Engineer: The surface this nanobody covers is a stretch of helices and adjoining loops on the phage XkdN-like protein from Psychrobacter, possibly just one domain of it.

Target: MKKIETKGVLDKAAILAFASNSALKVEKIELSEMGGEVYIKELTAGEREALEKQMQSQTDKNAVRATVFVHSVCNADGELMFNVEDIEAIKQLPSRPVIKVFNRSNEINGITPEQVDTAEKNS

Starting nanobody: DVQLQESGGGLVQAGGSLRLSCAASGSILSMDLIGWWRQAPGKEREFVARILFRVWILLADSVKGRFTISIDSAENTLALQMNRLKPEDTAVYYCFASDDGEYWGQGTQVTVSS

This is the structural model for those sequences.
């Protein structure tokens, strides 16, 4: 019987096995304004880096939300449905479903404002 | 209806530093976008730096490595630290914020002498 450890030092094999199993969260989200539902995903380290690189070129707040949408929305198997060429089309969708995806994706992926607030770090 | 007030502008020698502040009448953390634009005489207003959704920082190519943008949530201010200033940085600097509306400050003059 294989023993499952939840609080121990991970070795290389355990870490790599996690990547192979695609154990990342895929969450169904209802987009009632569009008459259906989609999935959004927890990003891999590589996918997170791709999102951050794309954000370095965005000056329009509506493009930011559409960019997160494109990097987050997937099928039930966790395969992304869109690419960066779709950002302009996503900007034309009703705002509420795009904002809903944006907010939930940020929450799932732990995207927080700590890096921009210097009040306590500068004292 | 959010009111923005810039401070910290002035005259500085090339190579020097200035720190601009923007005080807001409403919560600065509630803004979807907040940042700095500048306008030199006879030119169009141009982008300098902004923070989107309290996370995503962007600086214009002309100021990368010299300017830093930040929020002081305790004082409810937006700041722009400007180092290694050049004469071409001379402009009126405007604080800008956006939620459902758009809000501009009155501007603060920065003059960099050679």
């Amino acid at each position: 019987m294989k023993k499952i450890e939840t609080k121990g030092v991970l070795d290389k094999a355990a870490i790599l096995a996690f990547a192979s199993n695609s154990a990342l969260k895929v969450e169904k989200i209802e987009l009632s304004e569009m008459g259906g539902e989609v999935y959004i995903k927890e990003l891999t380290a590589g996918e997170r880096e791709a999102l951050e690189k794309q954000m370095q070129s965005q000056t329009d707040k509506n493009a930011v939300r559409a960019t997160v949408f494109v990097h987050s929305v997937c099928n039930a198997d966790g395969e992304l449905m869109f690419n960066v060429e779709d950002i302009e089309a996503i900007k034309q969708l009703p705002s509420r479903p795009v904002i809903k995806v944006f907010n939930r994706s940020n929450e799932i992926n732990g995207i927080t404002p700590e890096q921009v607030d210097t009040a306590e770090k500068n004292s | 209806d959010v009111q923005l007030q810039e401070s910290g502008g002035g005259l500085v020698q090339a190579g020097g530093s200035l720190r601009l502040s923007c005080a807001a009448s409403g919560s600065i953390l509630s803004m979807d976008l907040i940042g700095w634009w500048r306008q030199a005489p006879g030119k169009e207003r141009e982008f300098v730096a902004r923070i989107l959704f309290r996370v995503w920082i962007l600086l214009a190519d002309s100021v990368k490595g010299r300017f830093t943008i930040s929020i002081d949530s305790a004082e409810n201010t937006l700041a722009l630290q400007m180092n290694r200033l050049k004469p071409e940085d001379t402009a009126v600097y405007y604080c800008f914020a956006s939620d459902d509306g758009e809000y501009w400050g009155q501007g603060t003059q920065v003059t960099v002498s050679s």

Numbering runs sequentially along each chain, with no antibody scheme. What is the evidence?

Analyst: All structures and binding effects are computed, and nothing is measured. Each design edits the incumbent, the best binder so far, and is compared with it.

Engineer: What does D32L do? In CDR1, D32 lies against target K61 and forms a salt bridge with it.

Analyst: It is predicted to be deleterious, and no reliable pose emerges. Leucine cannot pair with lysine's charge, which probably explains the loss.

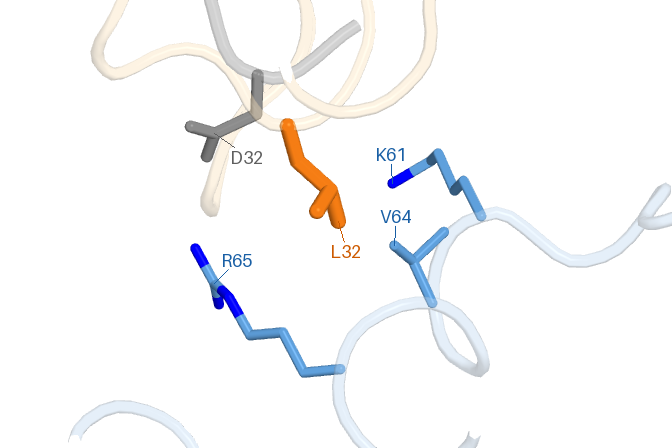
D32L near target K61, V64 and R65, with the old side chain gray, the new orange and target residues blue. Throughout, dashed lines are the polar contacts of just the one model drawn; the text goes by what most predictions agree on, which may be fewer bonds.

Engineer: And L33F, next door? L33 only grazes target T59.

Analyst: It is predicted to strengthen binding greatly and becomes the incumbent. F33 rests against target D60, K61 and V64, apparently filling space that leucine leaves open. Binder R50 and W56 also gain hydrogen bonds, to the target's Q56 backbone and N106 respectively.

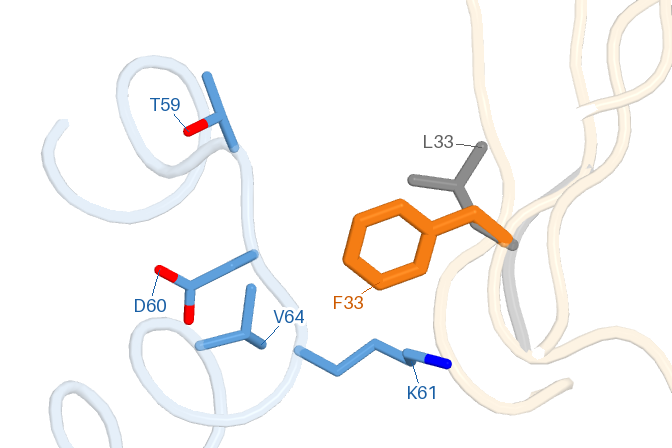
L33F near target T59, D60, K61 and V64, with the old binder overlaid on the new pose.

Engineer: F33Y/R54N/I57Q alters that ring and reaches into CDR2, where R54 brushes target P113 and V116, and I57 leans on V116.

Analyst: The predicted effect is strongly negative, with no dependable pose. Added polarity at binder position 33 or 57 may spoil nonpolar packing, but the edits cannot be separated.

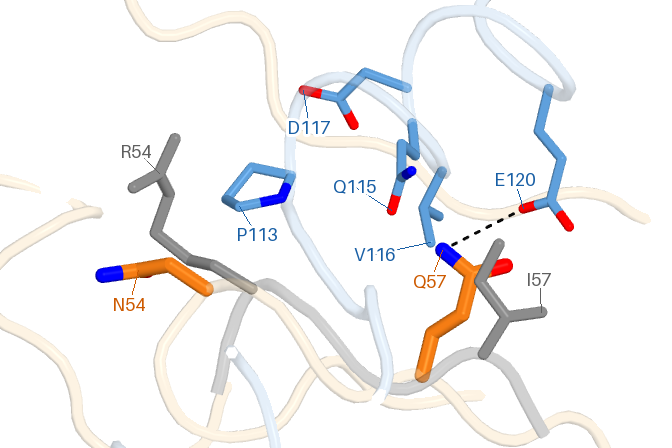
I57Q and R54N near target P113, V116 and D117.

Engineer: What about L52F/F53L/R54K? L52 touches target V64, F53 sits against target K61, V64, R65 and F102, and R54 hardly makes contact.

Analyst: The modelled interaction gets weaker. F52 still meets V64 and K54 stays peripheral, while L53 keeps only R65 and F102. Binder R50 loses its bond to target Q56. The reshaped loop may sit less well, though no single edit can be blamed.

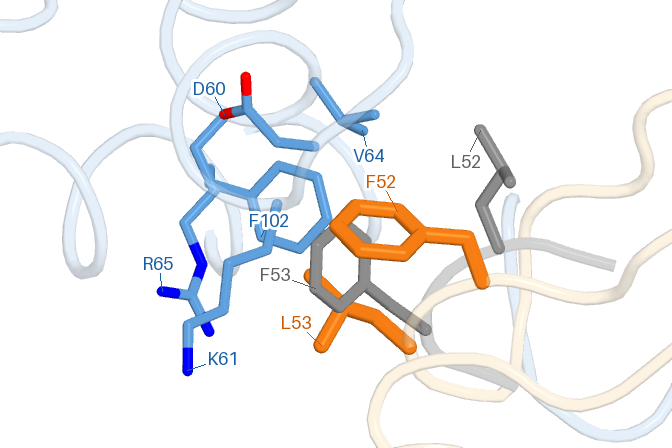
F53L and L52F near target K61, V64, R65 and F102.

Engineer: Suppose F53N alone replaces the ring at that same patch.

Analyst: That is predicted to destabilize the complex severely, leaving no credible pose. A small polar amide is probably a poor partner for target V64 and F102.

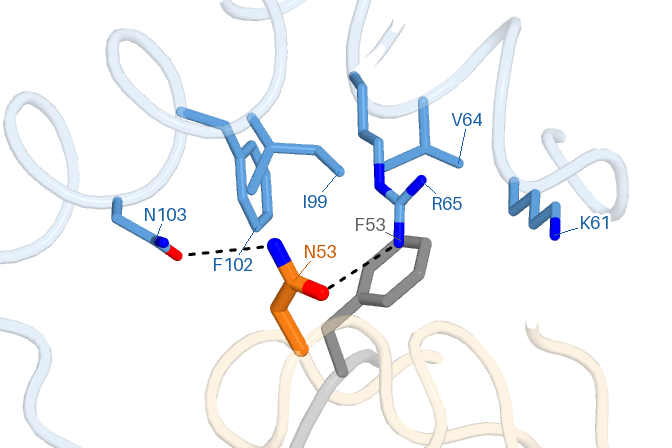
F53N near target K61, V64, R65 and F102.

Engineer: In L52A/L59P, L52 contacts target V64, and L59's backbone hydrogen-bonds to target Q56.

Analyst: The pair is predicted to be neutral, so the incumbent stays. A52 scarcely reaches V64, and P59 retains the backbone bond. Neither leucine side chain seems essential.

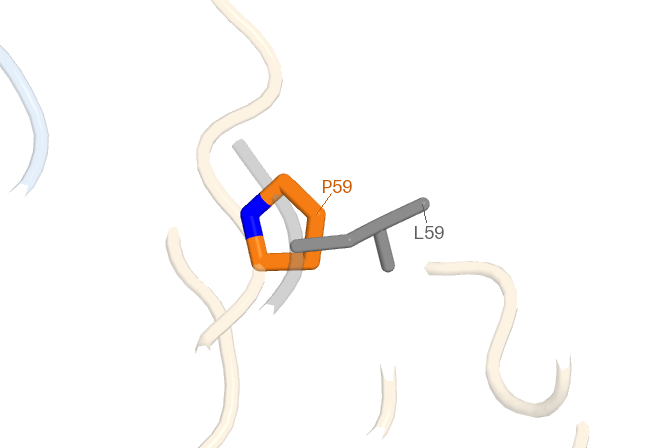
L59P, with no target residue close enough to draw.

Engineer: D32Q/F33Y/V55A changes the salt bridge to target K61, the ring beside it, and V55, which nestles against target I111, T112 and P113.

Analyst: Binding is predicted to weaken sharply, and the pose is uncertain. The lost charge could be enough, though the added hydroxyl or smaller alanine may contribute.

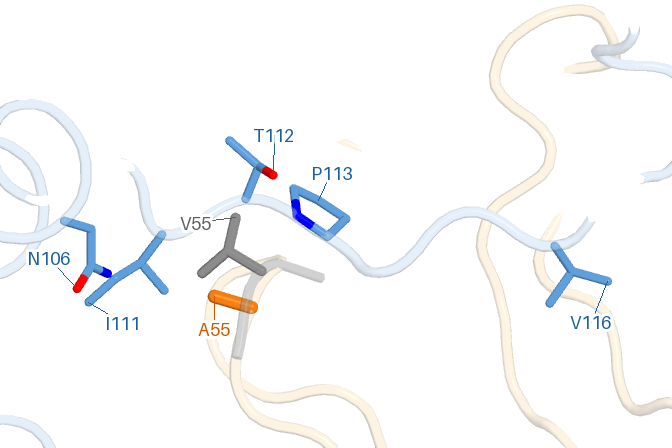
V55A near target I111, T112 and P113.

Engineer: How does L52V fare, shortening the side chain against target V64?

Analyst: The predicted effect is negligible, and the incumbent stands. Valine still reaches V64, and small gains and losses elsewhere appear to cancel.

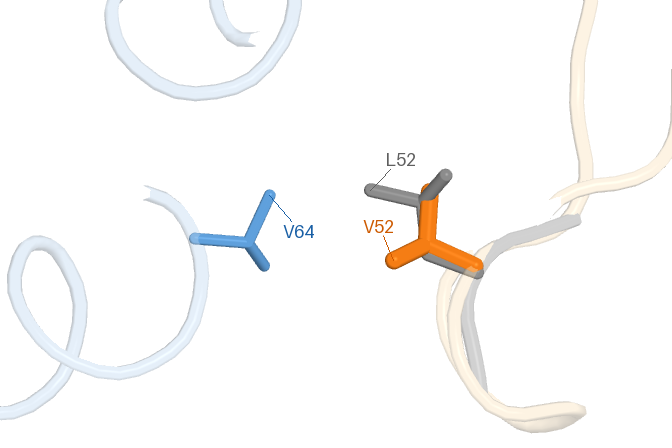
L52V beside target V64.

Engineer: And L52P, at the same contact?

Analyst: It is predicted to destabilize the complex. P52 barely meets V64, and binder R50 loses its bond to target Q56. Since alanine was tolerated with similarly little contact, proline's backbone constraint is the likelier cause.

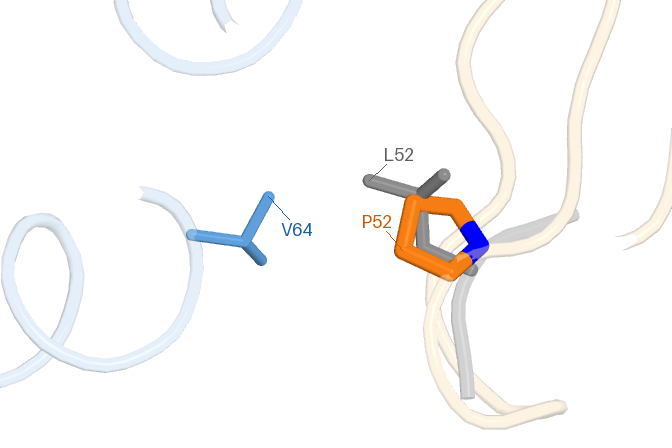
L52P beside target V64.

Engineer: D32T puts a small polar residue where aspartate pairs with target K61.

Analyst: The modelled interaction gets much weaker, with no trustworthy pose. As with leucine, the charge is gone, which suggests that polarity alone cannot replace it.

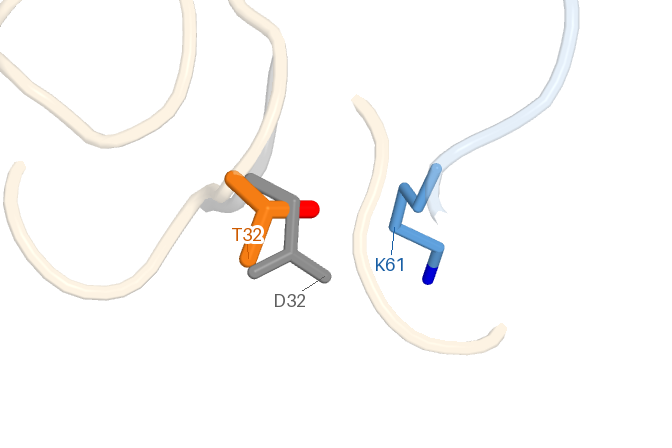
D32T near target K61, with the variant overlaid on the earlier pose.

Engineer: Consider F53W/R54V/V55Y. F53 covers target V64 and F102, R54 is peripheral, and V55 meets target I111 through P113.

Analyst: It is predicted to be highly deleterious, and no placement is convincing. The larger rings may crowd the interface, but neither is tested alone.

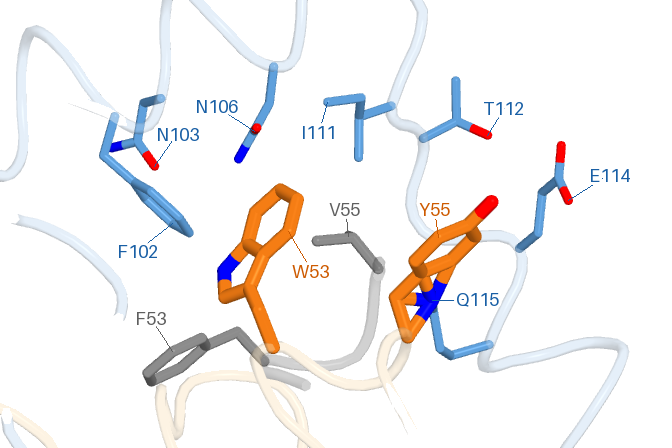
F53W and V55Y near target F102, N106, I111 and T112.

Engineer: D32W/F53M/W56I changes the partners of target K61, plus W56, which lies against target L51, E52, M55, F102 and I111 and hydrogen-bonds to N106.

Analyst: The predicted effect is very negative, without a reliable pose. The salt bridge is impossible, and isoleucine lacks tryptophan's breadth and ring NH. Either loss could matter.

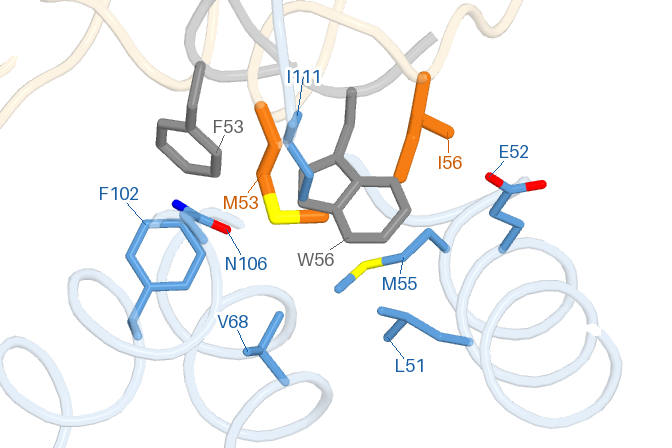
W56I and F53M near target L51, M55, F102, N106 and I111.

Engineer: What of F53V/R54W/I57Y? F53 reaches target F102, R54 skims target P113, and I57 rests on target V116.

Analyst: Binding is predicted to weaken greatly, and the pose is unresolved. Valine may underfill its site, or the new rings may obstruct their neighbours.

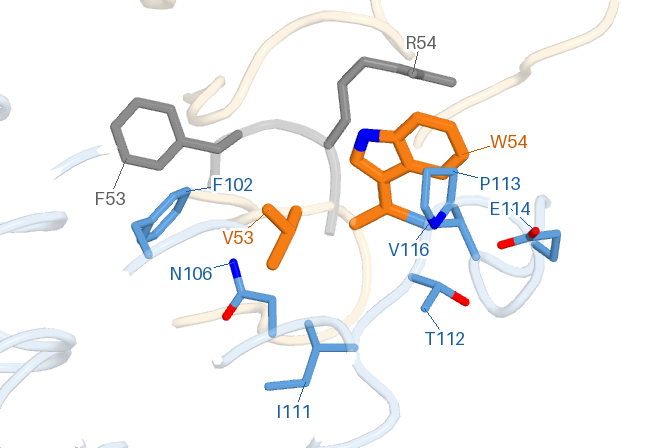
F53V and R54W near target F102, P113 and V116.

Engineer: F53Y/V55F/D99Y edits the contacts with target F102 and I111, and also D99 in CDR3, whose backbone bonds to target K61.

Analyst: This is predicted to destabilize the complex heavily. With no dependable pose, crowding or a buried hydroxyl is only a guess.

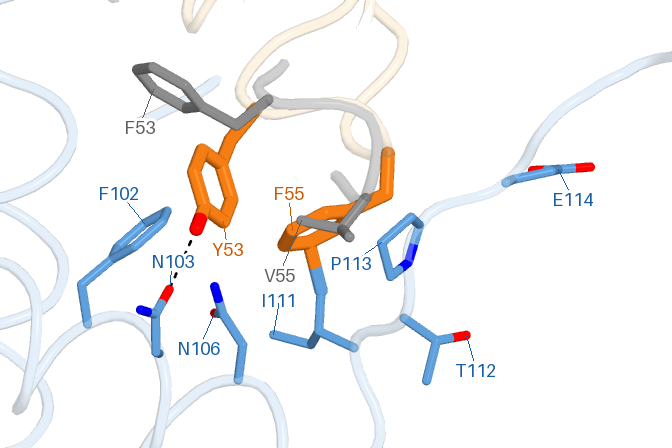
V55F and F53Y near target F102, N106, I111 and P113.

Engineer: F53L/S98E pairs leucine at the patch around target V64 and F102 with a change at S98, which has no steady target contact.

Analyst: It is predicted to be beneficial and becomes the incumbent. L53 touches target K61, V64 and F102, binder W56 gains target V68, and E98 makes no lasting contact. Leucine may let the loop settle closer, but it also appeared in a weaker design, and neither edit is isolated.

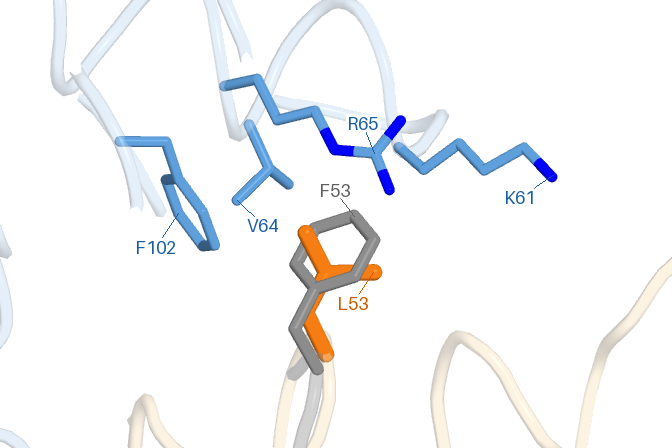
F53L near target K61, V64, R65 and F102.

Engineer: Now F33H/R54F? F33 spans target T59, D60, K61 and V64, while R54 just brushes target P113 and V116.

Analyst: The modelled interaction gets far weaker. H33 only grazes K61, F54 stays marginal, and binder W56 loses its bond to target N106. The smaller, more polar histidine is the likelier cause, though unproven.

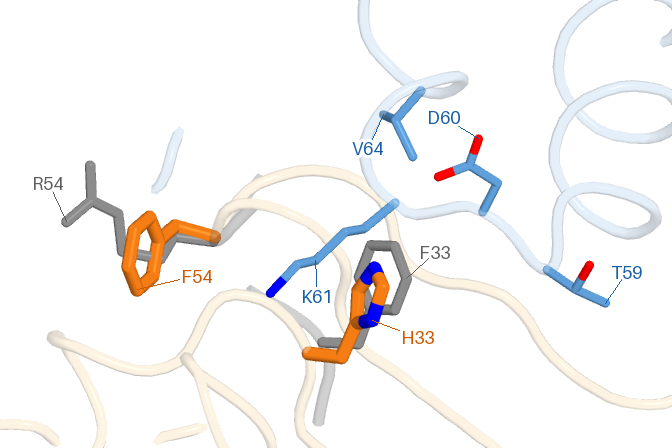
F33H and R54F, with target T59, D60, K61 and V64.

Engineer: In L53I/L59Q, L53 touches target K61, V64 and F102, and L59 bonds through its backbone to target Q56.

Analyst: The predicted effect is strongly negative. Q59 keeps the bond, but I53 loses K61 and binder W56 loses target E52. Isoleucine's branching near the backbone may fit poorly, though these modest shifts hardly explain so large a drop.

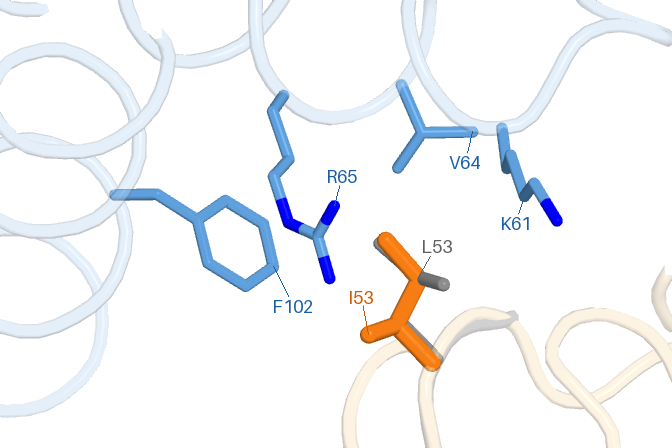
L53I near target K61, V64, R65 and F102.

Engineer: L52D/V55R/G101D introduces charges. L52 touches target M55 and V64, V55 meets target I111, T112 and P113, and G101 has no steady contact.

Analyst: It is predicted to strengthen binding substantially and becomes the incumbent. R55 keeps valine's contacts and adds target N106, D52 retains only M55, and D101 makes no stable contact. Framework D61 gains a salt bridge with target K53. Arginine's flexible reach and that bridge may help, but the edits share the credit.

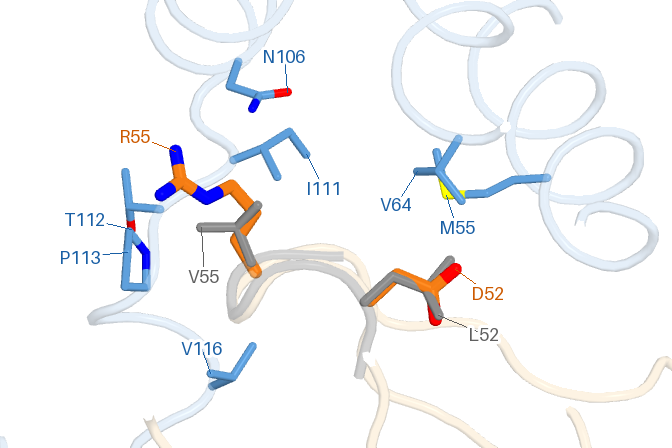
V55R and L52D near target M55, V64, N106, I111 and P113.

Engineer: And L53A/L58P/L59T? L53 sits on target K61, V64 and F102, L58 on target E52, M55 and Q56, and L59's backbone bonds to Q56.

Analyst: It is predicted to be severely deleterious, with no credible pose. Alanine probably leaves a gap, and proline may distort the backbone.

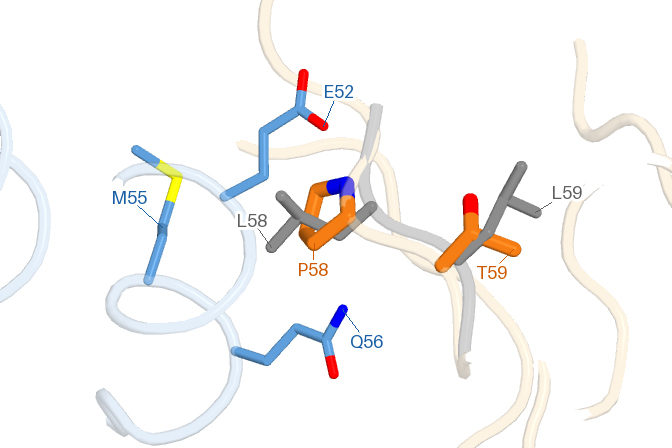
L58P and L59T near target E52, M55 and Q56, with the variant overlaid on the earlier pose.

Engineer: Which design is best overall?

Analyst: The one carrying L33F/L52D/F53L/V55R/S98E/G101D. It is predicted to bind far more strongly than the start, with a confidently modelled interface.

Final nanobody: DVQLQESGGGLVQAGGSLRLSCAASGSILSMDFIGWWRQAPGKEREFVARIDLRRWILLADSVKGRFTISIDSAENTLALQMNRLKPEDTAVYYCFAEDDDEYWGQGTQVTVSS

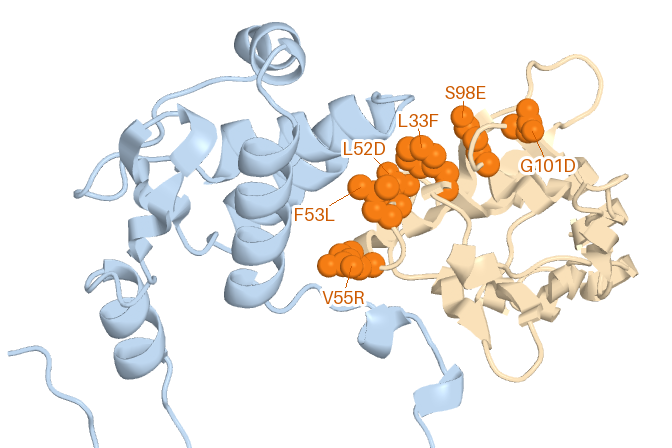
The whole final complex, target pale blue and binder pale orange, with side chains that differ from the start as orange spheres.

Engineer: What does this target want from a binder?

Analyst: The predictions favor an acid at binder position 32 for target K61, phenylalanine at 33 against target D60 and V64, and leucine or phenylalanine at 53 against target V64 and F102. Binder W56 spans the hydrophobic surface around target M55, F102 and I111, although it is never edited alone. Position 55 accommodates valine or arginine, and 52 accepts several smaller side chains. The best model also retains binder R50 and L58 near target Q56, and I57, I71 and S73 along target V116 through T118.

The predictions disfavor losing the charge at binder position 32, asparagine at 53 and proline at 52. Polar rings at 33 and aromatics at 55 also look unfavorable, though that evidence comes only from combined edits.